# Editing a nanobody against a MarR-type protein

The target is an HTH marR-type domain-containing protein from Streptomycetaceae.

Target sequence: MLDAQRAIGYLIRVGQQVHTKLWSEHVGSELTAPQYAVLDALELEPGADQRTVGELASLDKATMAEMVSRLVRRGLVQRRRDPSDGRRNLLSLSPAGQDLLHRSAAGVAEVQRLLLAPLAEEEHEAALALIGKAARL

Starting nanobody, numbered sequentially: QVQLVESGGGLVQPGGSLRLSCAASGFTLSDSKVNWYRQVPGQGLEWVTSINPGGTAYYADSVKGRFTVSRDNPKSTVSLQMNSLKPEDTGVYYCMAEERGRYPIFHWGQGTQVTVSS

Modelled complex:
């Protein structure tokens, strides 16, 4: 029997509140979690096109377009037209973007450790799999 | 079953060298980005270096020129060569691998102690 306090929508909302609090405490306000995901994806695959980076960061097309524009304006991401296909934009980290990614990385790692800390170690892999499945990943 | 294990820590005098190793089993290290962090007493976790799957390496300013990270994909290891060690480098060193898949999975080692002292 499922009650309202254990409903999945409620649990996701409360889990996001915990993540937001941990993020504020350990990473701060210079970089949001979706922005970090974009910068991390660009270090992993420098020069990837905007669509590929959005897929790596699990961001929809409209959110990705808006975010890239903000990251370029902040000088953290560089955008250039693909010389072989003028309809594609290629993205890379600027030196400032690389610096911010590296300065943030330890705090991001700590957020993830702390978010899972109430779970037994043998539960971690299952928790990721179940949440990922629910998120259509 | 899935493990990431650091080794090679120890006591060394200032100016000395150590080589840390980070060995993986149970997952694919060759397409993982690998990071080294350290926990310095009285301070939080500090990023030291990263190496992406293609072999490009990044270093914190405090270690540039003294530390070199490398990967040996056939052996499923990443190594951290630490030269010209200073007392400020003392801490517990952790490796962390970002395994790629449907979503990134982060694997952490248990850490290895490095002590730089006379």
């Amino acid at each position: 029997m499922l009650d309202a306090q254990r409903a999945i929508g409620y649990l996701i909302r409360v889990g996001q509140q915990v993540h937001t609090k941990l993020w504020s405490e350990h990473v701060g306000s210079e970089l949001t979690a979706p922005q970090y995901a974009v910068l991390d994806a660009l270090e992993l695959e420098p020069g990837a096109d905007q669509r590929t980076v959005g897929e790596l960061a699990s961001l929809d097309k409209a959110t990705m377009a808006e975010m890239v524009s903000r990251l370029v304006r902040r000088g953290l991401v560089q955008r250039r037209r693909d010389p072989s296909d003028g309809r594609r934009n290629l993205l890379s980290l600027s030196p400032a973007g690389q610096d911010l990614l590296h300065r943030s990385a330890a705090g991001v790692a700590e957020v993830q450790r702390l978010l899972l800390a109430p779970l037994a170690e043998e539960e971690h892999e299952a928790a990721l799999a179940l949440i990922g499945k629910a998120a259509r990943l | 079953q899935v493990q990431l294990v650091e080794s090679g820590g120890g006591l060394v005098q200032p100016g000395g060298s150590l080589r840390l190793s980070c060995a993986a089993s149970g997952f694919t290290l060759s397409d993982s980005k690998v990071n080294w962090y350290r926990q310095v007493p009285g301070q939080g976790l500090e990023w030291v270096t990263s190496i992406n799957p293609g072999g490009t390496a990044y270093y914190a300013d405090s270690v540039k020129g003294r530390f070199t990270v490398s990967r040996d994909n056939p052996k499923s290891t990443v190594s951290l060569q630490m030269n010209s060690l200073k007392p400020e480098d003392t801490g517990v060193y952790y490796c962390m691998a970002e395994e790629r898949g449907r979503y990134p999975i982060f694997h952490w080692g248990q850490g290895t102690q490095v002590t730089v002292s006379s």

All structures and binding outcomes here were predicted by computation, and none was measured.

## P53→N

The nanobody's P53, in CDR2, rested against the target's L44. With asparagine there, the modelled interface improved, and this candidate became the template.

N53 made no steady contact, but the pose shifted. The nanobody's K33 lost its salt bridge to target D40, while its Y37 gained a hydrogen bond to the target's A106 backbone, and its P104 backbone gained one to Q112. The benefit probably came from this repositioning.

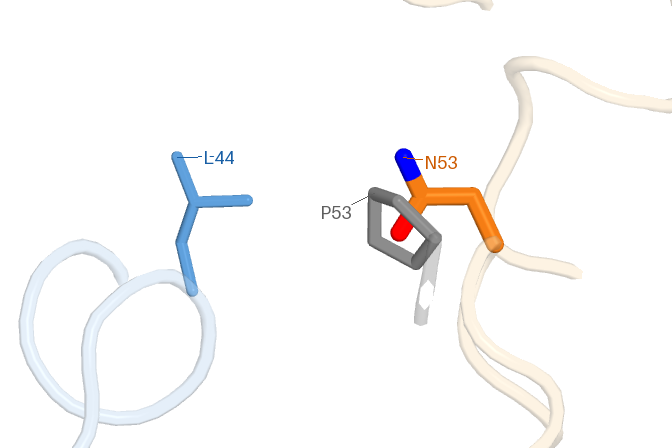
P53→N near L44, with the old side chain gray, the new one orange and target residues blue. In every panel, a dashed line is a polar contact in that particular model; the text counts only contacts that most of the models share.

## Y103→S and F106→S

In CDR3, Y103 lay against the target's L128 and G132, and F106 against A109 and Q112. Replacing both with serine made the modelled interface deteriorate sharply.

S103 retained only L128, and S106 just grazed A109. Small polar side chains likely left too much helical surface uncovered, though the two edits could not be judged separately.

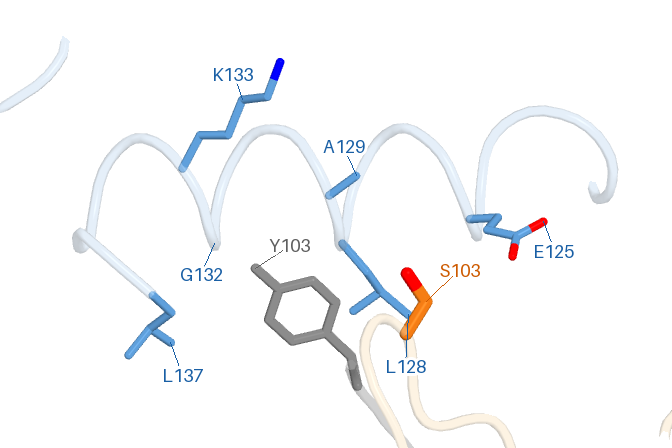
Y103→S with target residues including L128 and G132.

## S50→Q and Y58→H

In CDR2, S50 brushed the target's H102, while Y58 spanned E43, Q98 and H102. The modelled interface deteriorated with this pair.

Q50 pressed more closely on H102, but H58 lost E43 and Q98. The smaller ring's shorter reach may have outweighed any gain at position 50.

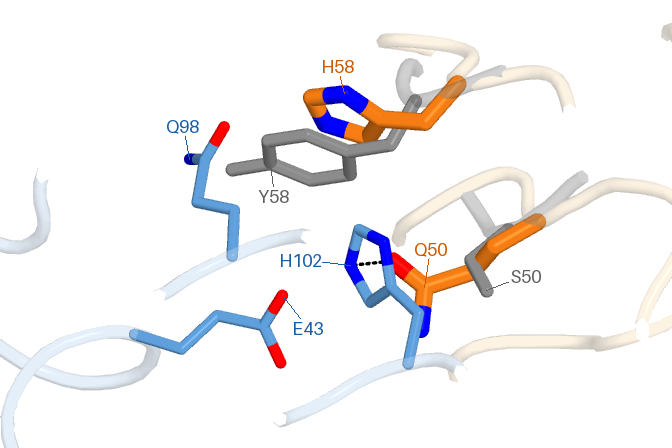
Y58→H and S50→Q beside the target's E43, Q98 and H102.

## Y58→F

This edit removed just the hydroxyl from the ring lying across the target's E43, Q98 and H102. The modelled interface was essentially unchanged, and the template stayed.

F58 kept the same partners, suggesting that the ring did the work and the hydroxyl was dispensable.

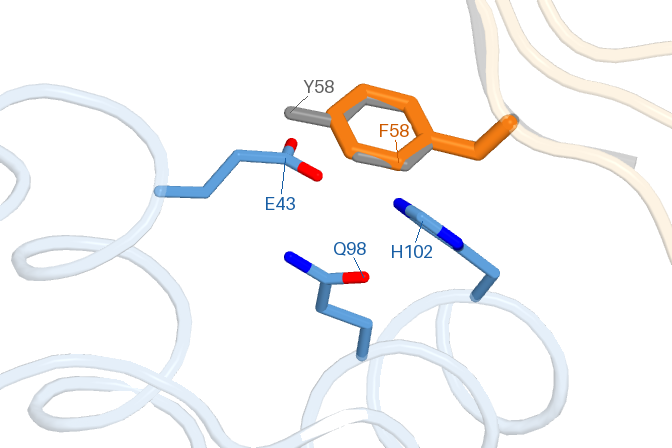
Y58→F beside the target's E43, Q98 and H102.

## Y58→F, R102→Y and F106→L

The same edit at Y58 came with two in CDR3, where R102 hydrogen-bonded to the backbone of the target's last residue, L137, and F106 covered A109 and Q112. A large deterioration of the modelled interface followed.

No reliable pose emerged, so contacts could not explain it. Since Y58→F alone was harmless, suspicion fell on the CDR3 edits.

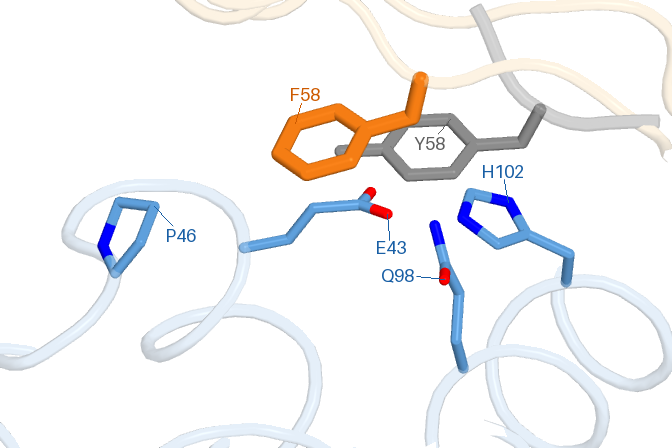
Y58→F with target residues including E43, Q98 and H102.

## Y58→R and R102→H

This candidate replaced both the ring over the target's E43, Q98 and H102 and the arginine bonded to its L137. The modelled interface deteriorated badly.

R58 touched only H102, forming no salt bridge with E43, and H102 of the nanobody found no stable partner. Weakening both ends of the interface probably cost more than a new salt bridge from the nanobody's R100 to D40 could repay.

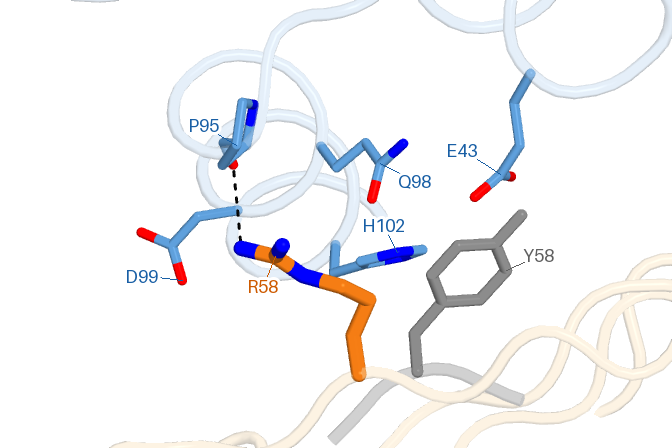
Y58→R with target residues including E43, Q98 and H102.

## S50→T, Y103→K and I105→L

In the template, S50 skimmed the target's H102, Y103 covered L128 and G132, and CDR3's I105 leaned on E125. The modelled interface held roughly steady, so the edits were not kept.

T50 settled against H102, K103 formed a salt bridge with E125, and L105 took over L128. The nanobody's R100 also paired with D40. These gains may have offset the missing ring.

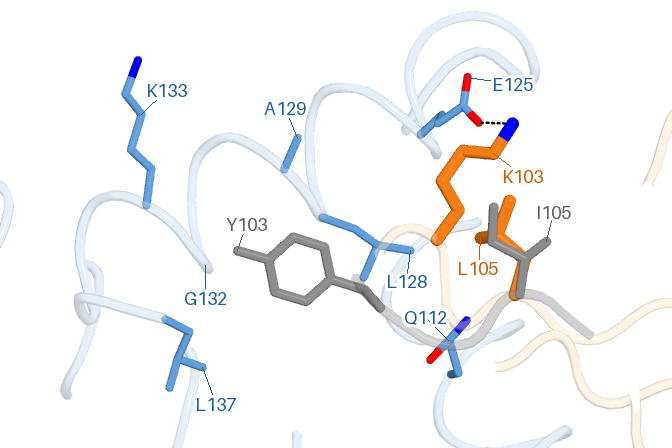
Y103→K and I105→L with target residues including E125, L128 and G132.

## S50→G, Y103→H and F106→N

Here S50, at the edge of the target's H102, changed along with the rings covering L128 and G132 (Y103) and A109 and Q112 (F106). The result was a severe deterioration of the modelled interface.

In a shifted pose, G50 had no lasting contact, H103 scarcely reached L137, and N106 only brushed Q112. Lost packing was again the likely cause.

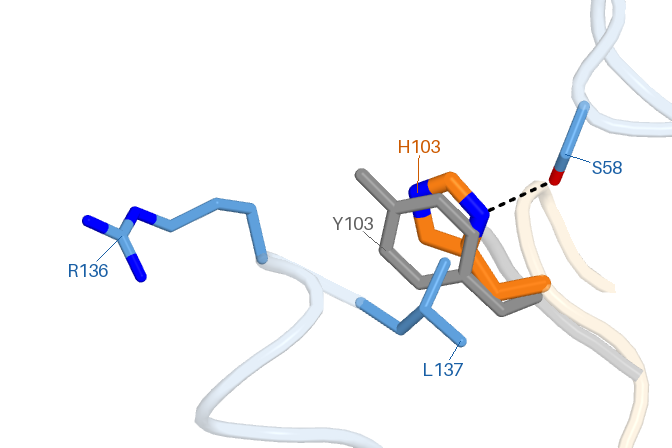
Y103→H near the target's S58, R136 and L137, with the old binder laid onto the new pose.

## F106→M

F106, lying on the target's A109 and Q112, was now changed alone. With methionine, the modelled interface deteriorated.

M106 kept Q112 but lost A109. The pose moved, breaking the hydrogen bonds from the nanobody's Y37 and P104. A flexible hydrophobic chain apparently could not brace this spot as a flat ring did.

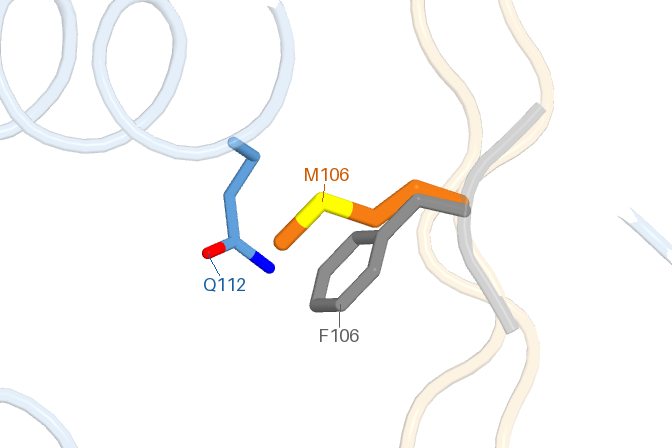
F106→M beside the target's Q112, with the old binder laid onto the new pose.

## Y58→F, E98→Q and F106→Y

The nanobody's E98, in CDR3, sat near the target's like-charged D40. It was neutralized alongside conservative swaps of the rings over E43, Q98 and H102 (Y58) and over A109 and Q112 (F106). Together, the edits made the modelled interface deteriorate.

The new glutamine hydrogen-bonded to D40 and both rings kept their partners, so the contacts offered no explanation.

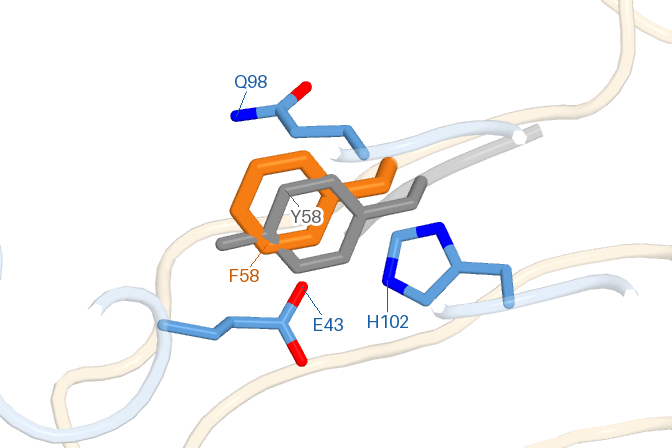
Y58→F against the target's E43, Q98 and H102.

## G101→R, I105→L and F106→Y

Within CDR3, G101 had no steady partner, I105 touched the target's E125, and F106 covered A109 and Q112. The modelled interface improved, and all three edits entered the template.

R101 formed a salt bridge with E125, L105 lightly touched Q112, E125 and L128, and Y106 preserved the ring's contacts. The nanobody's R100 also paired with D40. Adding complementary charge while keeping the packing plausibly helped, though no edit could take sole credit.

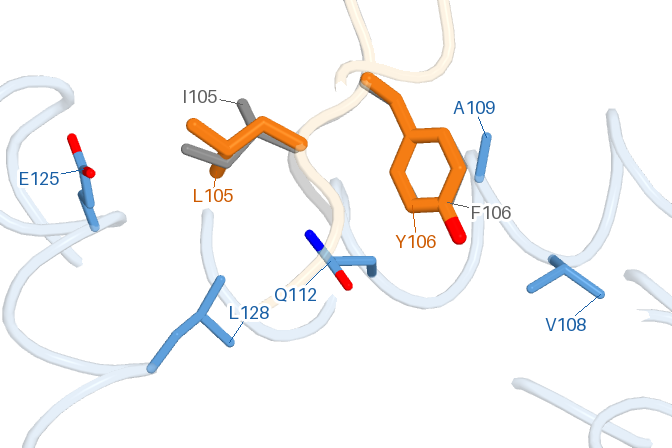
F106→Y and I105→L with target residues including A109, Q112, E125 and L128.

## Y58→G and R101→N

Y58 still spanned the target's E43, Q98 and H102, and R101 was paired with E125. When both were replaced, the modelled interface deteriorated.

Neither new residue held a steady contact. The missing ring, the missing charge or both could have been responsible.

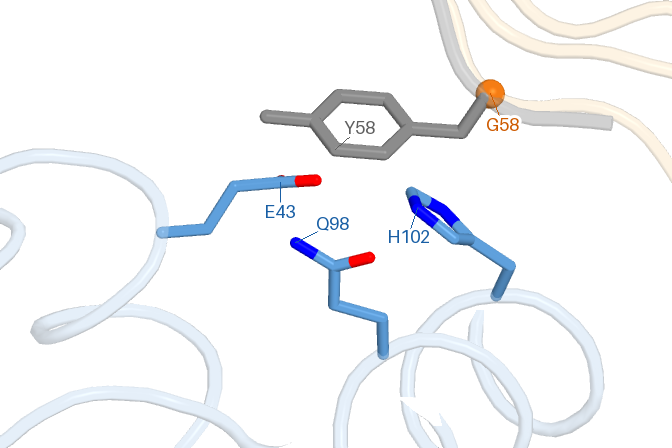
Y58→G near the target's E43, Q98 and H102.

## S50→D

S50 made only glancing contact with the target's H102. Aspartate in its place caused the modelled interface to deteriorate steeply.

D50 hydrogen-bonded to H102 but brought a negative charge close to the target's E43. The nanobody's K33 and Y37 lost hydrogen bonds to H102, and its W47 left R103. Repulsion, and perhaps competition for the histidine, seemed to disrupt the whole patch.

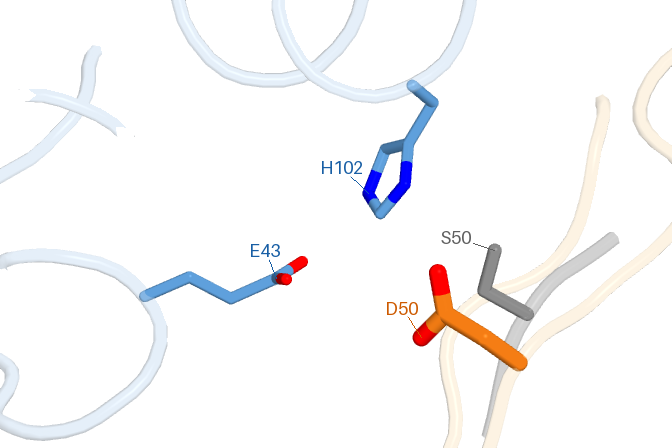
S50→D beside the target's E43 and H102.

## R102→F, Y103→F and Y106→L

The nanobody's R102 bonded to the target's L137 backbone, Y103 covered L128, A129, G132 and L137, and Y106 lay on A109 and Q112. The modelled interface deteriorated greatly under these edits.

The pose shifted, with F102 taking over G132 and L137 and F103 left grazing A37 and Q112. L106 kept the old partners. The new ring at 102, unable to make arginine's hydrogen bond, may have displaced its neighbor.

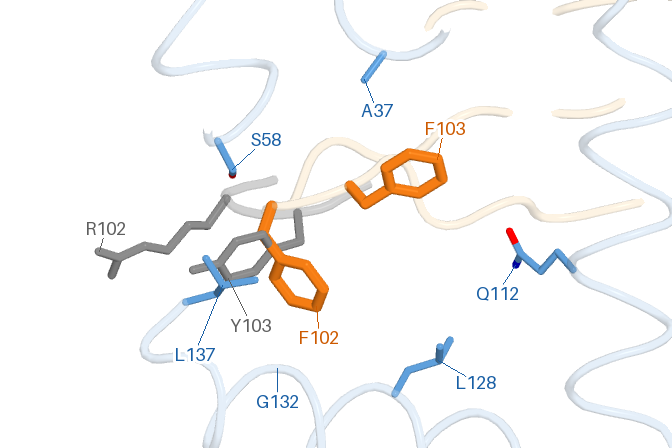
Y103→F and R102→F with target residues including A37, G132 and L137, the old binder laid onto the new pose.

## Y58→N and L105→R

Y58 lay across the target's E43, Q98 and H102, while L105 lightly met Q112, E125 and L128. This pair brought a major deterioration of the modelled interface.

N58 only skimmed the ring's former partners. R105 formed a salt bridge with E125, but that was apparently too little to make up for the lost packing.

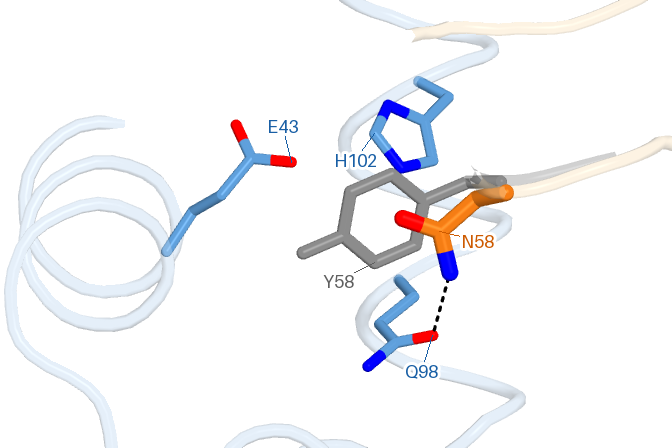
Y58→N near the target's E43, Q98 and H102.

## Y103→F and P104→V

Y103 covered the target's L128, A129, G132 and L137, and the backbone of neighboring P104 hydrogen-bonded to Q112. The modelled interface improved, making this candidate the template.

F103 stayed on L128, G132 and L137, and V104 kept the backbone bond. Phenylalanine may suit this nonpolar patch better, or valine may let the loop settle, but the contacts changed too little to say.

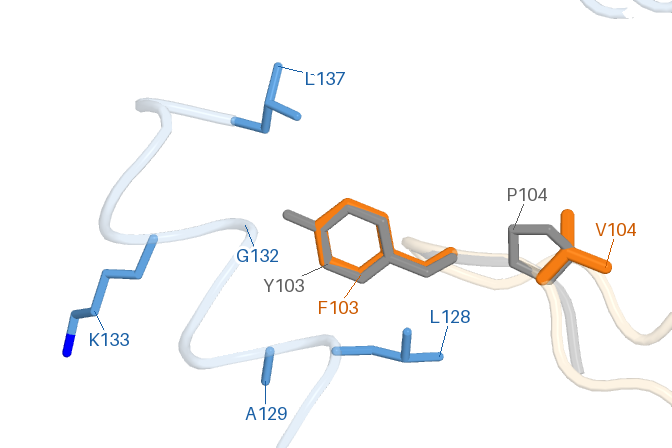
Y103→F and P104→V with target residues including L128, G132 and L137.

## What the predictions favor

The best design carried P53→N, G101→R, Y103→F, P104→V, I105→L and F106→Y. Its modelled interface was confidently predicted and greatly improved over the start.

Final nanobody: QVQLVESGGGLVQPGGSLRLSCAASGFTLSDSKVNWYRQVPGQGLEWVTSINNGGTAYYADSVKGRFTVSRDNPKSTVSLQMNSLKPEDTGVYYCMAEERRRFVLYHWGQGTQVTVSS

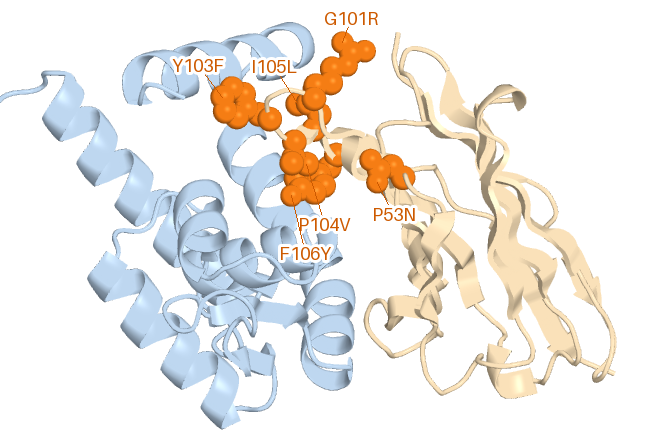
The final complex, with the target pale blue, the nanobody pale orange and the changed side chains as orange spheres.

Against this target, the predictions favor large aromatic rings at three nanobody positions: tyrosine or phenylalanine at 58 over the target's E43, Q98 and H102, either ring at 106 over A109 and Q112, and phenylalanine at 103 over L128, G132 and L137. Lysine was tolerated at 103 in a candidate with compensating contacts.

Positive side chains appear to suit the acidic spots, with the nanobody's K33 facing E43 and R100 facing D40. R101 reached E125 when introduced, although that bridge was not evident in the final model. The nanobody's R102 and the backbone at 104 supplied hydrogen bonds, and its framework residues Y37, W47 and W108 rested on the target helix running through H102 and A106.

The predictions argue most directly against aspartate at nanobody position 50, where small neutral serine or threonine fitted, and against giving up the ring at 106. Every candidate that replaced R102 or put anything but tyrosine or phenylalanine at 58 also deteriorated, though always with other edits present. A new salt bridge or hydrogen bond was, by itself, no guarantee of better predicted binding.